Substitutions in a minibinder designed against a bacterial DUF86 domain-containing protein

The target is a bacterial DUF86 domain-containing protein, or possibly one domain of it. Its site combines a helical surface with neighbouring loop residues.

Target sequence: MPKHKVPLNKEVLQTRISYIEDSLKSLERFKGIPYKEFHSNSDNFRIAFYDLHRALEAVMDIGSHILSRIPGARPASYKDIPPLLEKHKIIPADFATHSLMKMAGYRNRMVHFYGEITEKEIFNIIQEELEDFHTFVAYINAILRNPAKYNMLVD

Starting binder, 88 residues: SDDDDFLGFLEAYDELGDGVDGDEQEEAAEKFLDALRHYKKHHYDKLSKKAKRLMRELLAVLSFAYEQGDYESFFEELKYYIDAVRRL

Here is the predicted structure of the unmutated complex.
């Protein structure tokens, strides 16, 4: 059996974290405004969709990257990422089942042609759920500060 | 300011894990989490956006370390967040 894990790529993780943070900063323009104001300009939806999608992609890419460095943990799809991260003690059970599973679902719905995510739903995510992205980033940054605690190496 | 009050609260615990053995580490960590939850309940709304975020991250990261029984990481992360609030 191999005695050495393949290290996490710090630059890949930090780049994806920066995509999340930049997207969340952009989405702040829509927090606390009335839906009628958000809806009044179709550019708002385009900006919100782009930035939310970019943040969700980056979250999933980070999860996939971490799991690719754990023997036997390769996810078959994005919906496998939350339970695998929990199983390997990367995130707590509550965050995995509640917050991160929602994110995986939103990302899948946003890329699907049958378009099951609405403008109102995107608006509500922005009002109520952006802090989950910051919490995810906080868990990842804790790994980067002390990877040995997670039985990981970092390049 | 309200952010200065938060820093003062945290700095009261800057040495919390220092010189504490394994049995006492769990008690110290639990007491801090209780104090932090109480502080959040009464003071959160007055904090700046950045301080609110650091408090939420602190609570999330420390709660996870506590649940895992990893008190060494708990106290290391506490020191990290004290420094982060200090730099606000």
């Amino acid at each position: 059996m191999p005695k050495h894990k393949v290290p996490l790529n710090k630059e890949v993780l930090q780049t994806r974290i920066s995509y999340i943070e930049d997207s969340l900063k952009s989405l702040e323009r829509f927090k606390g405004i009335p839906y009628k104001e958000f809806h009044s300009n179709s550019d708002n939806f385009r900006i919100a969709f782009y930035d939310l999608h970019r943040a969700l992609e980056a979250v999933m890419d980070i999860g996939s990257h971490i799991l690719s460095r754990i023997p036997g943990a390769r996810p078959a799809s994005y919906k496998d990422i939350p339970p695998l991260l929990e199983k390997h003690k990367i995130i707590p059970a509550d965050f995995a089942t509640h917050s991160l599973m929602k994110m995986a679902g939103y990302r899948n719905r946003m890329v699907h042609f049958y378009g099951e995510i609405t403008e109102k739903e995107i608006f509500n995510i922005i009002q109520e759920e952006l802090e989950d992205f910051h919490t995810f980033v906080a868990y990842i940054n804790a790994i980067l500060r002390n990877p040995a605690k997670y039985n990981m190496l970092v390049d | 300011s309200d952010d200065d009050d938060f820093l003062g609260f945290l700095e009261a615990y800057d040495e919390l894990g220092d010189g504490v053995d394994g049995d006492e580490q769990e008690e110290a960590a639990e007491k801090f989490l209780d104090a932090l939850r109480h502080y959040k309940k009464h003071h959160y709304d007055k904090l700046s956006k950045k301080a609110k975020r650091l408090m939420r991250e602190l609570l999330a990261v420390l709660s996870f370390a506590y649940e895992q029984g990893d008190y060494e990481s708990f106290f290391e992360e506490l020191k990290y967040y004290i420094d982060a609030v200090r730099r606000l």

All structures and outcomes here are computed predictions, and no binding was measured.

The starting binder engages the target through helices 3 and 4. On helix 3, Phe64 lies against the target's Lys89, Ile90, Ile91, Pro92 and Tyr139, while Glu57, Ala60 and Val61 cover target Ala138 and Tyr139. Binder Lys49, Arg53 and Arg56 make polar contacts with target Glu28, His134 and Glu131, respectively. On helix 4, Glu72 pairs with target Lys149, Glu76 hydrogen-bonds to target Asn146, and Glu77 and Tyr80 meet target Arg145. Each trial alters the parent, the best binder so far, and is compared with it.

Trial 1 changes glutamate 72 to lysine, glutamate 76 to tyrosine and tyrosine 80 to aspartate. The variant is predicted to lose much of its affinity. Helix 4 releases target Lys149 and Asn146, Asp80 only grazes target Arg145, and the binder shifts. Charge reversal beside a lysine and loss of an aromatic ring could both contribute.

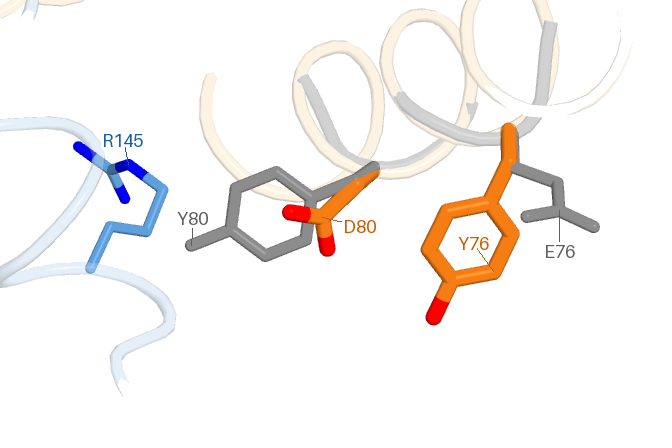
Tyrosine 80 to aspartate and glutamate 76 to tyrosine with target Arg145, the parent overlaid on the new pose (old side chains gray, new orange, target blue). In every panel, a dashed line is a polar contact in that particular model; the text goes by what most predictions agree on, which may be fewer bonds.

Trial 2 changes phenylalanine 64 to asparagine and tyrosine 80 to aspartate. The pair greatly weakens predicted affinity. Asn64 hydrogen-bonds to the backbone of target Lys89 and Ile90 but misses target Tyr139, Asp80 leaves target Arg145, and the pose shifts. The new polar bonds apparently cannot replace the packing of the rings.

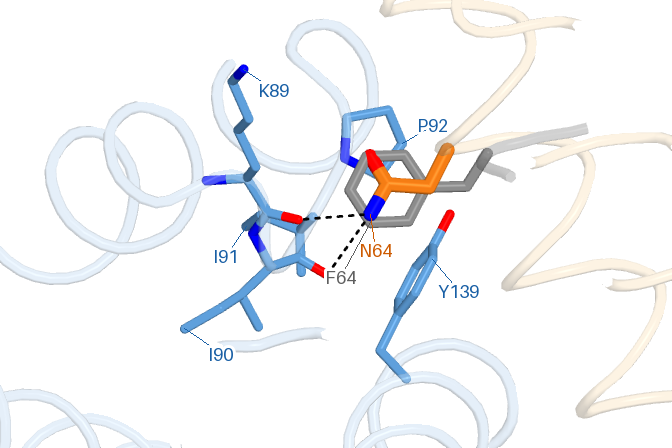
Phenylalanine 64 to asparagine beside target Lys89 to Pro92 and Tyr139.

Trial 3 changes alanine 60 to methionine, phenylalanine 64 to glycine and glutamate 72 to tryptophan. These leave the modelled hold on the target far looser. No reliable pose emerges, so new contacts are unknown. Glycine removes the ring that covered the target loop, and methionine may crowd target Tyr139.

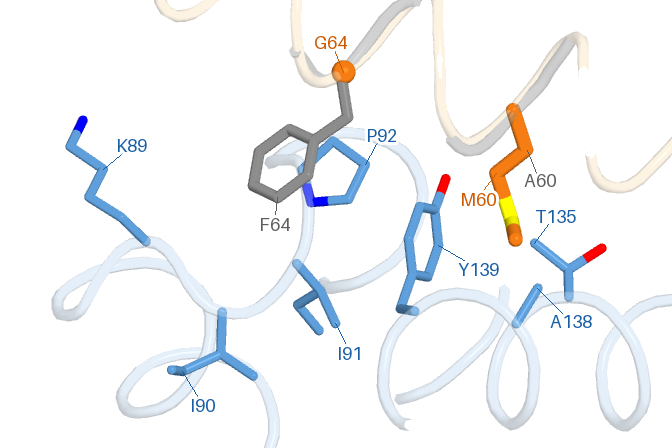
Phenylalanine 64 to glycine and alanine 60 to methionine, overlaid on the parent's pose, with target Lys89 to Pro92, Thr135 and Tyr139.

Trial 4 changes arginine 56 to lysine, phenylalanine 64 to aspartate and glutamate 77 to aspartate. This variant loses a great deal of computed affinity and cannot be placed with confidence. Positions 56 and 77 keep their charges, so the likeliest cause is a carboxylate facing the largely nonpolar patch that Phe64 occupied.

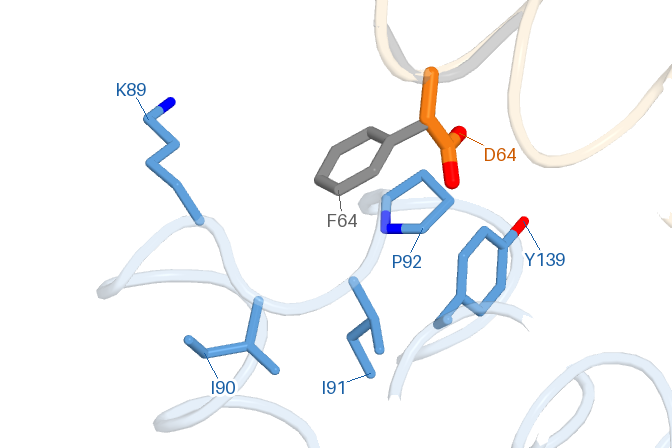
Phenylalanine 64 to aspartate, overlaid on the parent's pose, with target Lys89 to Pro92 and Tyr139.

Trial 5 changes aspartate 5 to glutamate and arginine 56 to isoleucine. Together they improve predicted affinity, and the variant becomes the parent. Position 5, on helix 1, is outside the interface before and after. Ile56 gives up the salt bridge to target Glu131, only brushing it and target Thr135, while binder Arg53 gains a bridge to target Glu21. This exchange does not clearly explain the gain.

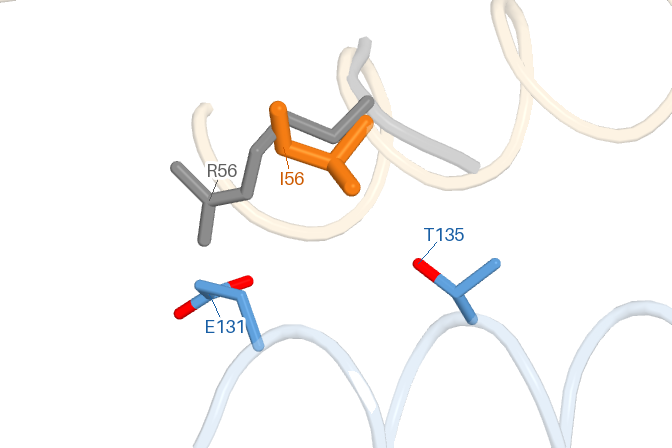
Arginine 56 to isoleucine near target Glu131 and Thr135.

Trial 6 changes lysine 49 to serine, alanine 65 to aspartate and glutamate 77 to glutamine. The predicted hold stays about as it was, and the parent is kept. Ser49 loses a marginal contact with target Glu28. Asp65 adds a salt bridge to target Lys149, while Gln77 reduces the bridge with target Arg145 to a hydrogen bond. These effects may cancel, or each may be small.

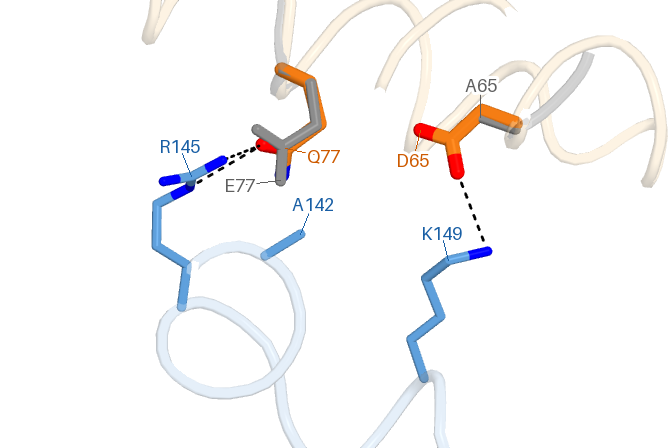
Glutamate 77 to glutamine and alanine 65 to aspartate with target Ala142, Arg145 and Lys149.

Trial 7 changes arginine 53 to leucine, valine 61 to phenylalanine and aspartate 70, in a loop, to alanine. The variant is expected to lose affinity sharply and has no dependable pose. Leucine cannot reproduce the polar bonds of Arg53 to target Glu21 and His134, and phenylalanine may be too large where valine met target Ala138.

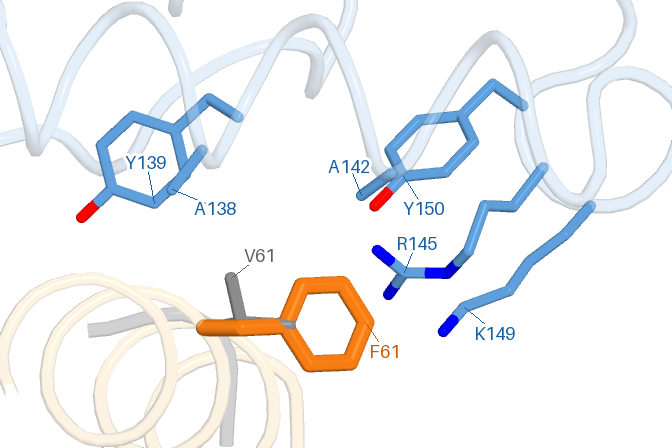
Valine 61 to phenylalanine among target Ala138, Tyr139, Ala142 and Arg145.

Trial 8 changes tyrosine 44 to phenylalanine, alanine 65 to aspartate and aspartate 83 to serine. The set leaves predicted affinity essentially unchanged and is not adopted. Positions 44 and 83 make no lasting target contact in either form. Asp65 again pairs with target Lys149, suggesting that this bridge adds little by itself.

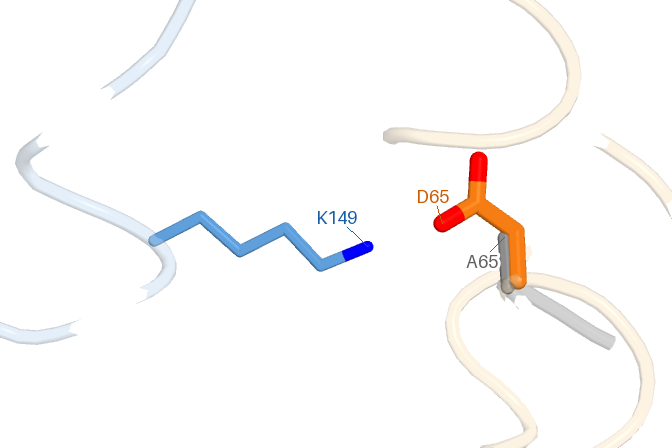
Alanine 65 to aspartate beside target Lys149.

Trial 9 changes glutamate 57 to methionine and glutamate 77 to glutamine. These leave the computed hold much looser. Met57 keeps the contact with target Ala138 and adds target His134. Gln77 trades its salt bridge to target Arg145 for a hydrogen bond, and binder Arg53 loses target Glu21, although binder Glu76 bonds to target Asn146. Lost charge pairing may matter, but Gln77 is tolerated in trial 6, so the size of the drop is not well explained.

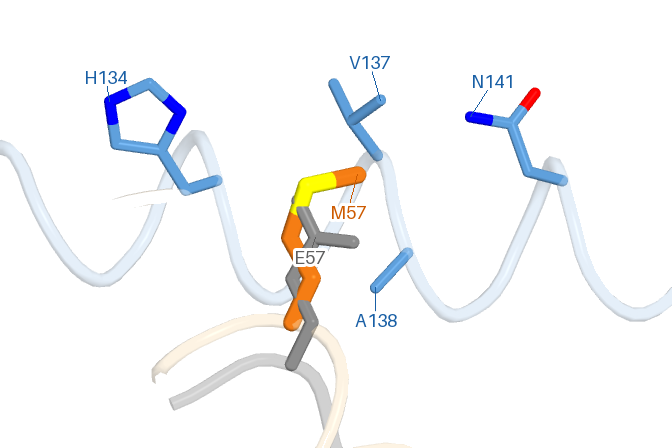
Glutamate 57 to methionine with target His134, Val137, Ala138 and Asn141.

Trial 10 changes phenylalanine 64 to leucine and glutamate 67 to leucine. The variant loses predicted affinity heavily, and its placement is uncertain. Glu67 only skims target Pro92 in the parent, so suspicion falls on position 64, where a smaller nonpolar side chain may not span the target loop and Tyr139.

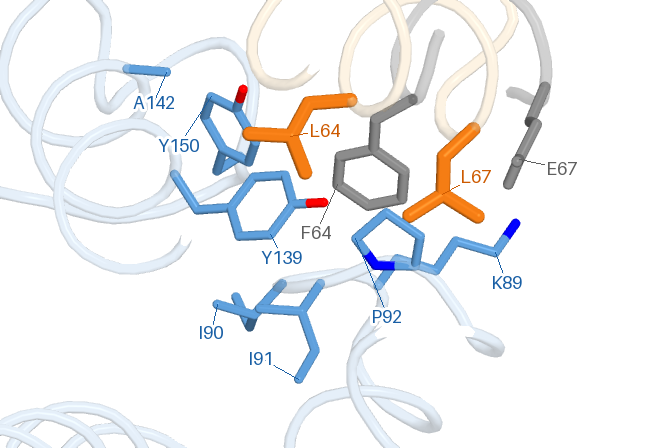
Phenylalanine 64 to leucine and glutamate 67 to leucine with target Lys89 to Pro92 and Tyr139.

Trial 11 changes lysine 49 to serine, glutamate 57 to methionine and alanine 65 to aspartate. The combination improves modelled affinity and becomes the parent. Met57 reaches beyond target Ala138 to His134 and Val137, Asp65 pairs with target Lys149, and Ser49 remains peripheral. Binder Ile56, Ala60 and Val61 gain packing on target His134, Thr135 and Ala142, respectively, while Arg53 loses its polar bonds. Flexible, nonpolar methionine plausibly suits this surface, but trial 9 indicates that any benefit depends on the accompanying substitutions.

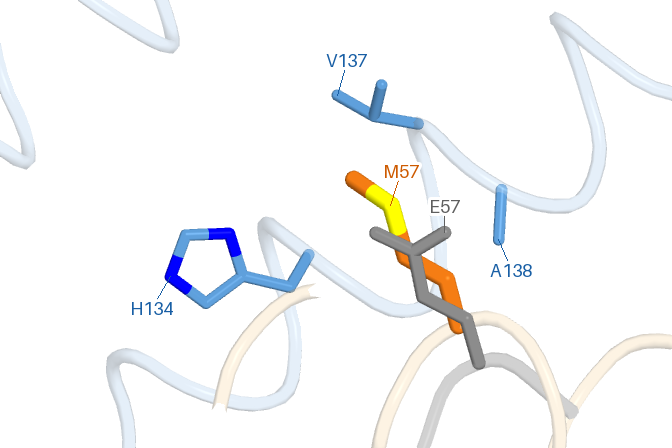
Glutamate 57 to methionine with target His134, Val137 and Ala138.

Trial 12 changes tyrosine 44 to aspartate and glutamate 77 to tyrosine. The predicted hold becomes far looser. In this parent, Tyr44 on helix 2 hydrogen-bonds to target Glu131, and Glu77 pairs with target Arg145. Both links disappear, and the binder takes a different pose in which Tyr77 meets target Arg107 and Val111. The lost links may help set its orientation.

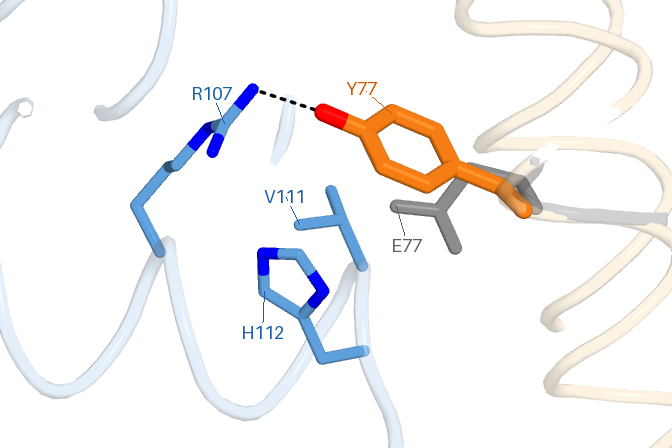
Glutamate 77 to tyrosine with target Arg107, Val111 and His112, the parent overlaid on the new pose.

Trial 13 changes arginine 53 to glutamate, aspartate 65 to proline and tyrosine 80 to histidine. The variant suffers a large loss of predicted affinity, with no trustworthy pose. Proline removes the charge paired with target Lys149 and probably distorts helix 3 beside Phe64. The other substitutions may disturb packing on target His134 and Arg145.

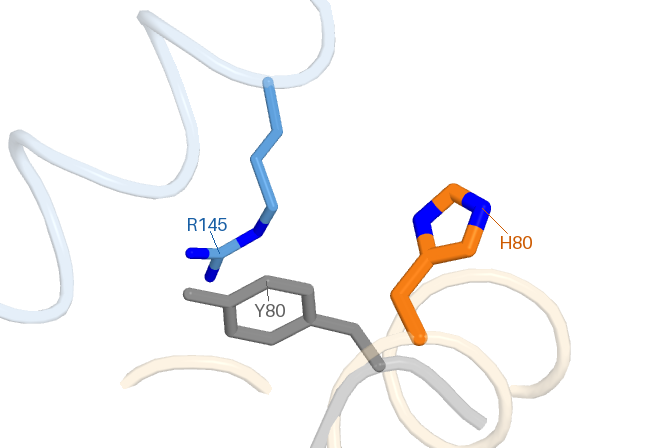
Tyrosine 80 to histidine, overlaid on the parent's pose, with target Arg145.

Trial 14 changes glutamate 24 to alanine and lysine 31 to glutamate. These leave computed affinity much as it is, and the parent stands. Both positions lie on helix 2 and engage the target neither before nor after, consistent with the neutral result.

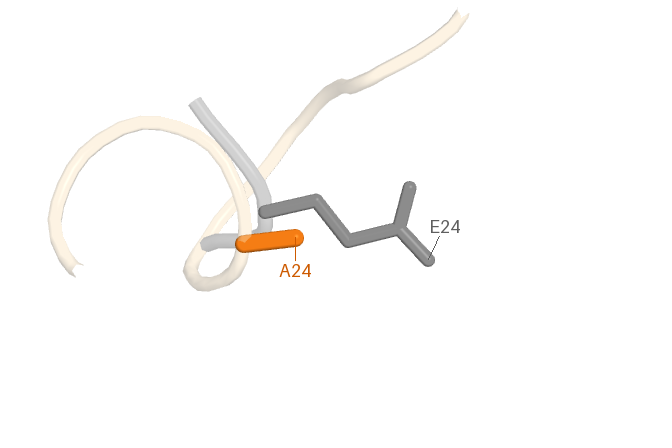
Glutamate 24 to alanine, with no target residue near enough to draw.

Trial 15 changes isoleucine 56 to asparagine, phenylalanine 64 to isoleucine and glutamine 68 to leucine. They leave the modelled hold much looser and the pose unresolved. Asparagine offers less nonpolar surface to target His134, isoleucine lacks the flat ring of Phe64, and leucine cannot keep the side-chain hydrogen bond to target Lys149. Any of these may contribute.

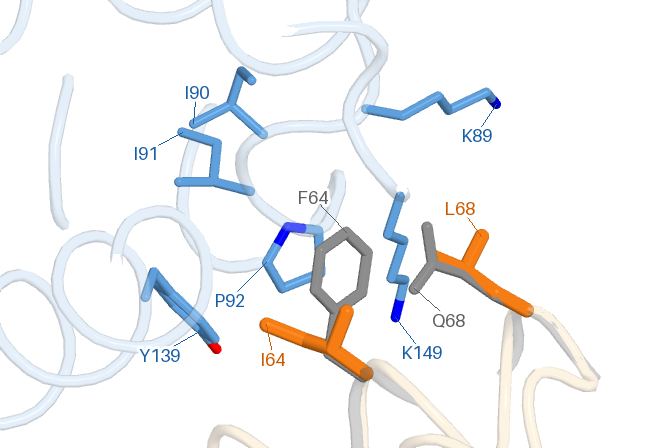
Phenylalanine 64 to isoleucine and glutamine 68 to leucine, overlaid on the parent's pose, with target Lys89 to Pro92, Tyr139 and Lys149.

Trial 16 changes alanine 60 to lysine and glutamine 68 to valine. The variant is predicted to lose substantial affinity. Lys60 still contacts target Thr135 and Tyr139, but Val68 drops the bond to target Lys149. Binder Tyr44, Ile56 and Met57 lose contacts with target Glu131, His134 and Val137, although Arg53 gains polar bonds. A long, charged side chain in alanine's place may prevent helix 3 from seating closely.

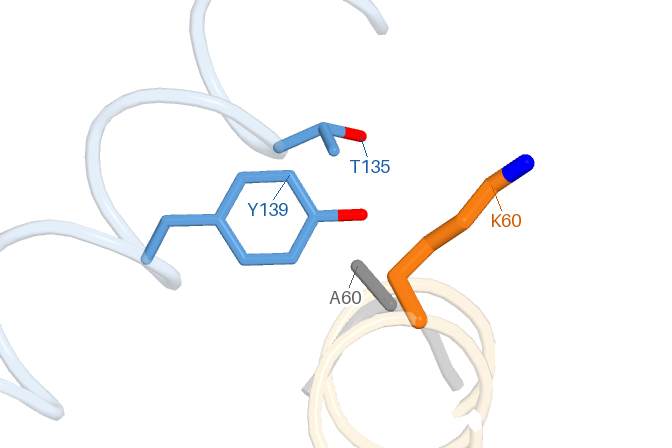
Alanine 60 to lysine with target Thr135 and Tyr139.

Trial 17 changes tyrosine 44 to leucine, isoleucine 56 to histidine and phenylalanine 64 to tryptophan. The set weakens predicted affinity, though less severely than the others that replace Phe64. Leu44 loses the hydrogen bond to target Glu131, while His56 forms one. Trp64 covers most of the original patch but misses target Ile90, and binder Met57 and Ala60 lose some packing. An aromatic ring seems to preserve the site, though the larger one may fit less well.

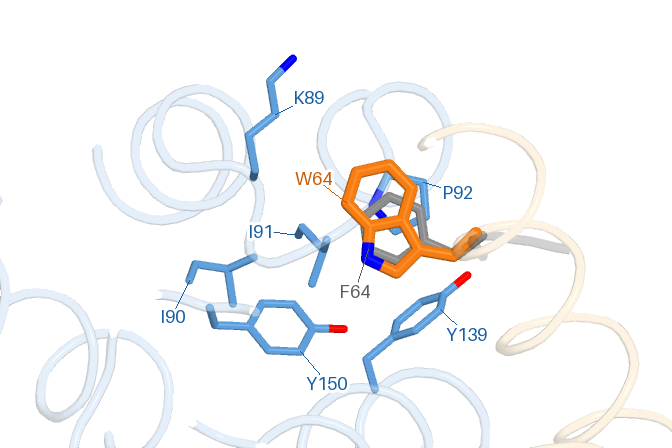
Phenylalanine 64 to tryptophan with target Lys89 to Pro92, Tyr139 and Tyr150.

Trial 18 changes phenylalanine 64 to leucine and tyrosine 80 to glutamine. The expected hold is far looser, and no pose is well supported. The rings facing the target loop and target Arg145 are removed together, as in trial 2, so their contributions cannot be separated.

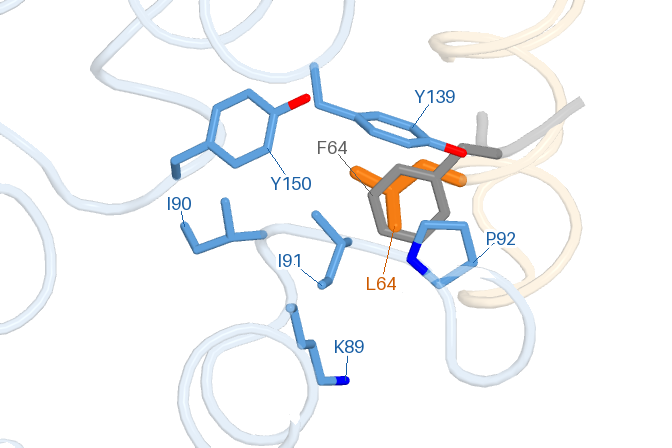
Phenylalanine 64 to leucine with target Lys89 to Pro92, Tyr139 and Tyr150.

The best design is that of trial 11, which carries Glu5 and Ile56 from trial 5 along with Ser49, Met57 and Asp65. It is predicted to bind far better than the starting binder, through a confidently modelled interface.

Final binder: SDDDEFLGFLEAYDELGDGVDGDEQEEAAEKFLDALRHYKKHHYDKLSSKAKRLMIMLLAVLSFDYEQGDYESFFEELKYYIDAVRRL

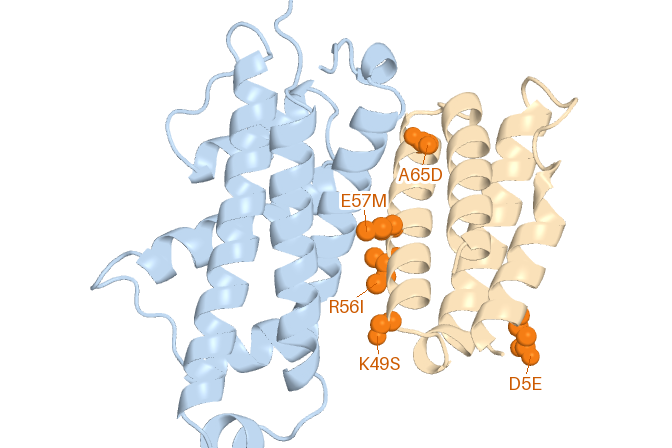
The final complex, with the target pale blue, the binder pale orange and side chains that differ from the start as orange spheres.

The predictions favor a largely nonpolar face on binder helix 3. Phenylalanine suits position 64, against target Lys89 to Pro92 and Tyr139; every variant replacing it fares worse, although none changes it alone. Compact Ala60 and Val61 fit against the target helix, while Ile56 and Met57, in the final combination, extend the packing over target Glu131, His134, Val137 and Ala138, with Arg53 also resting on target His134.

Around this face, the predictions favor polar partners: binder Tyr44 for target Glu131, acidic Glu77 and aromatic Tyr80 for target Arg145, and Asp65, Gln68 and Asp70 for target Lys149. Judging from combined substitutions, they disfavor a nonaromatic residue at 64, bulk at 60 or 61, proline within helix 3, and removal of the binder's partners for target Arg145.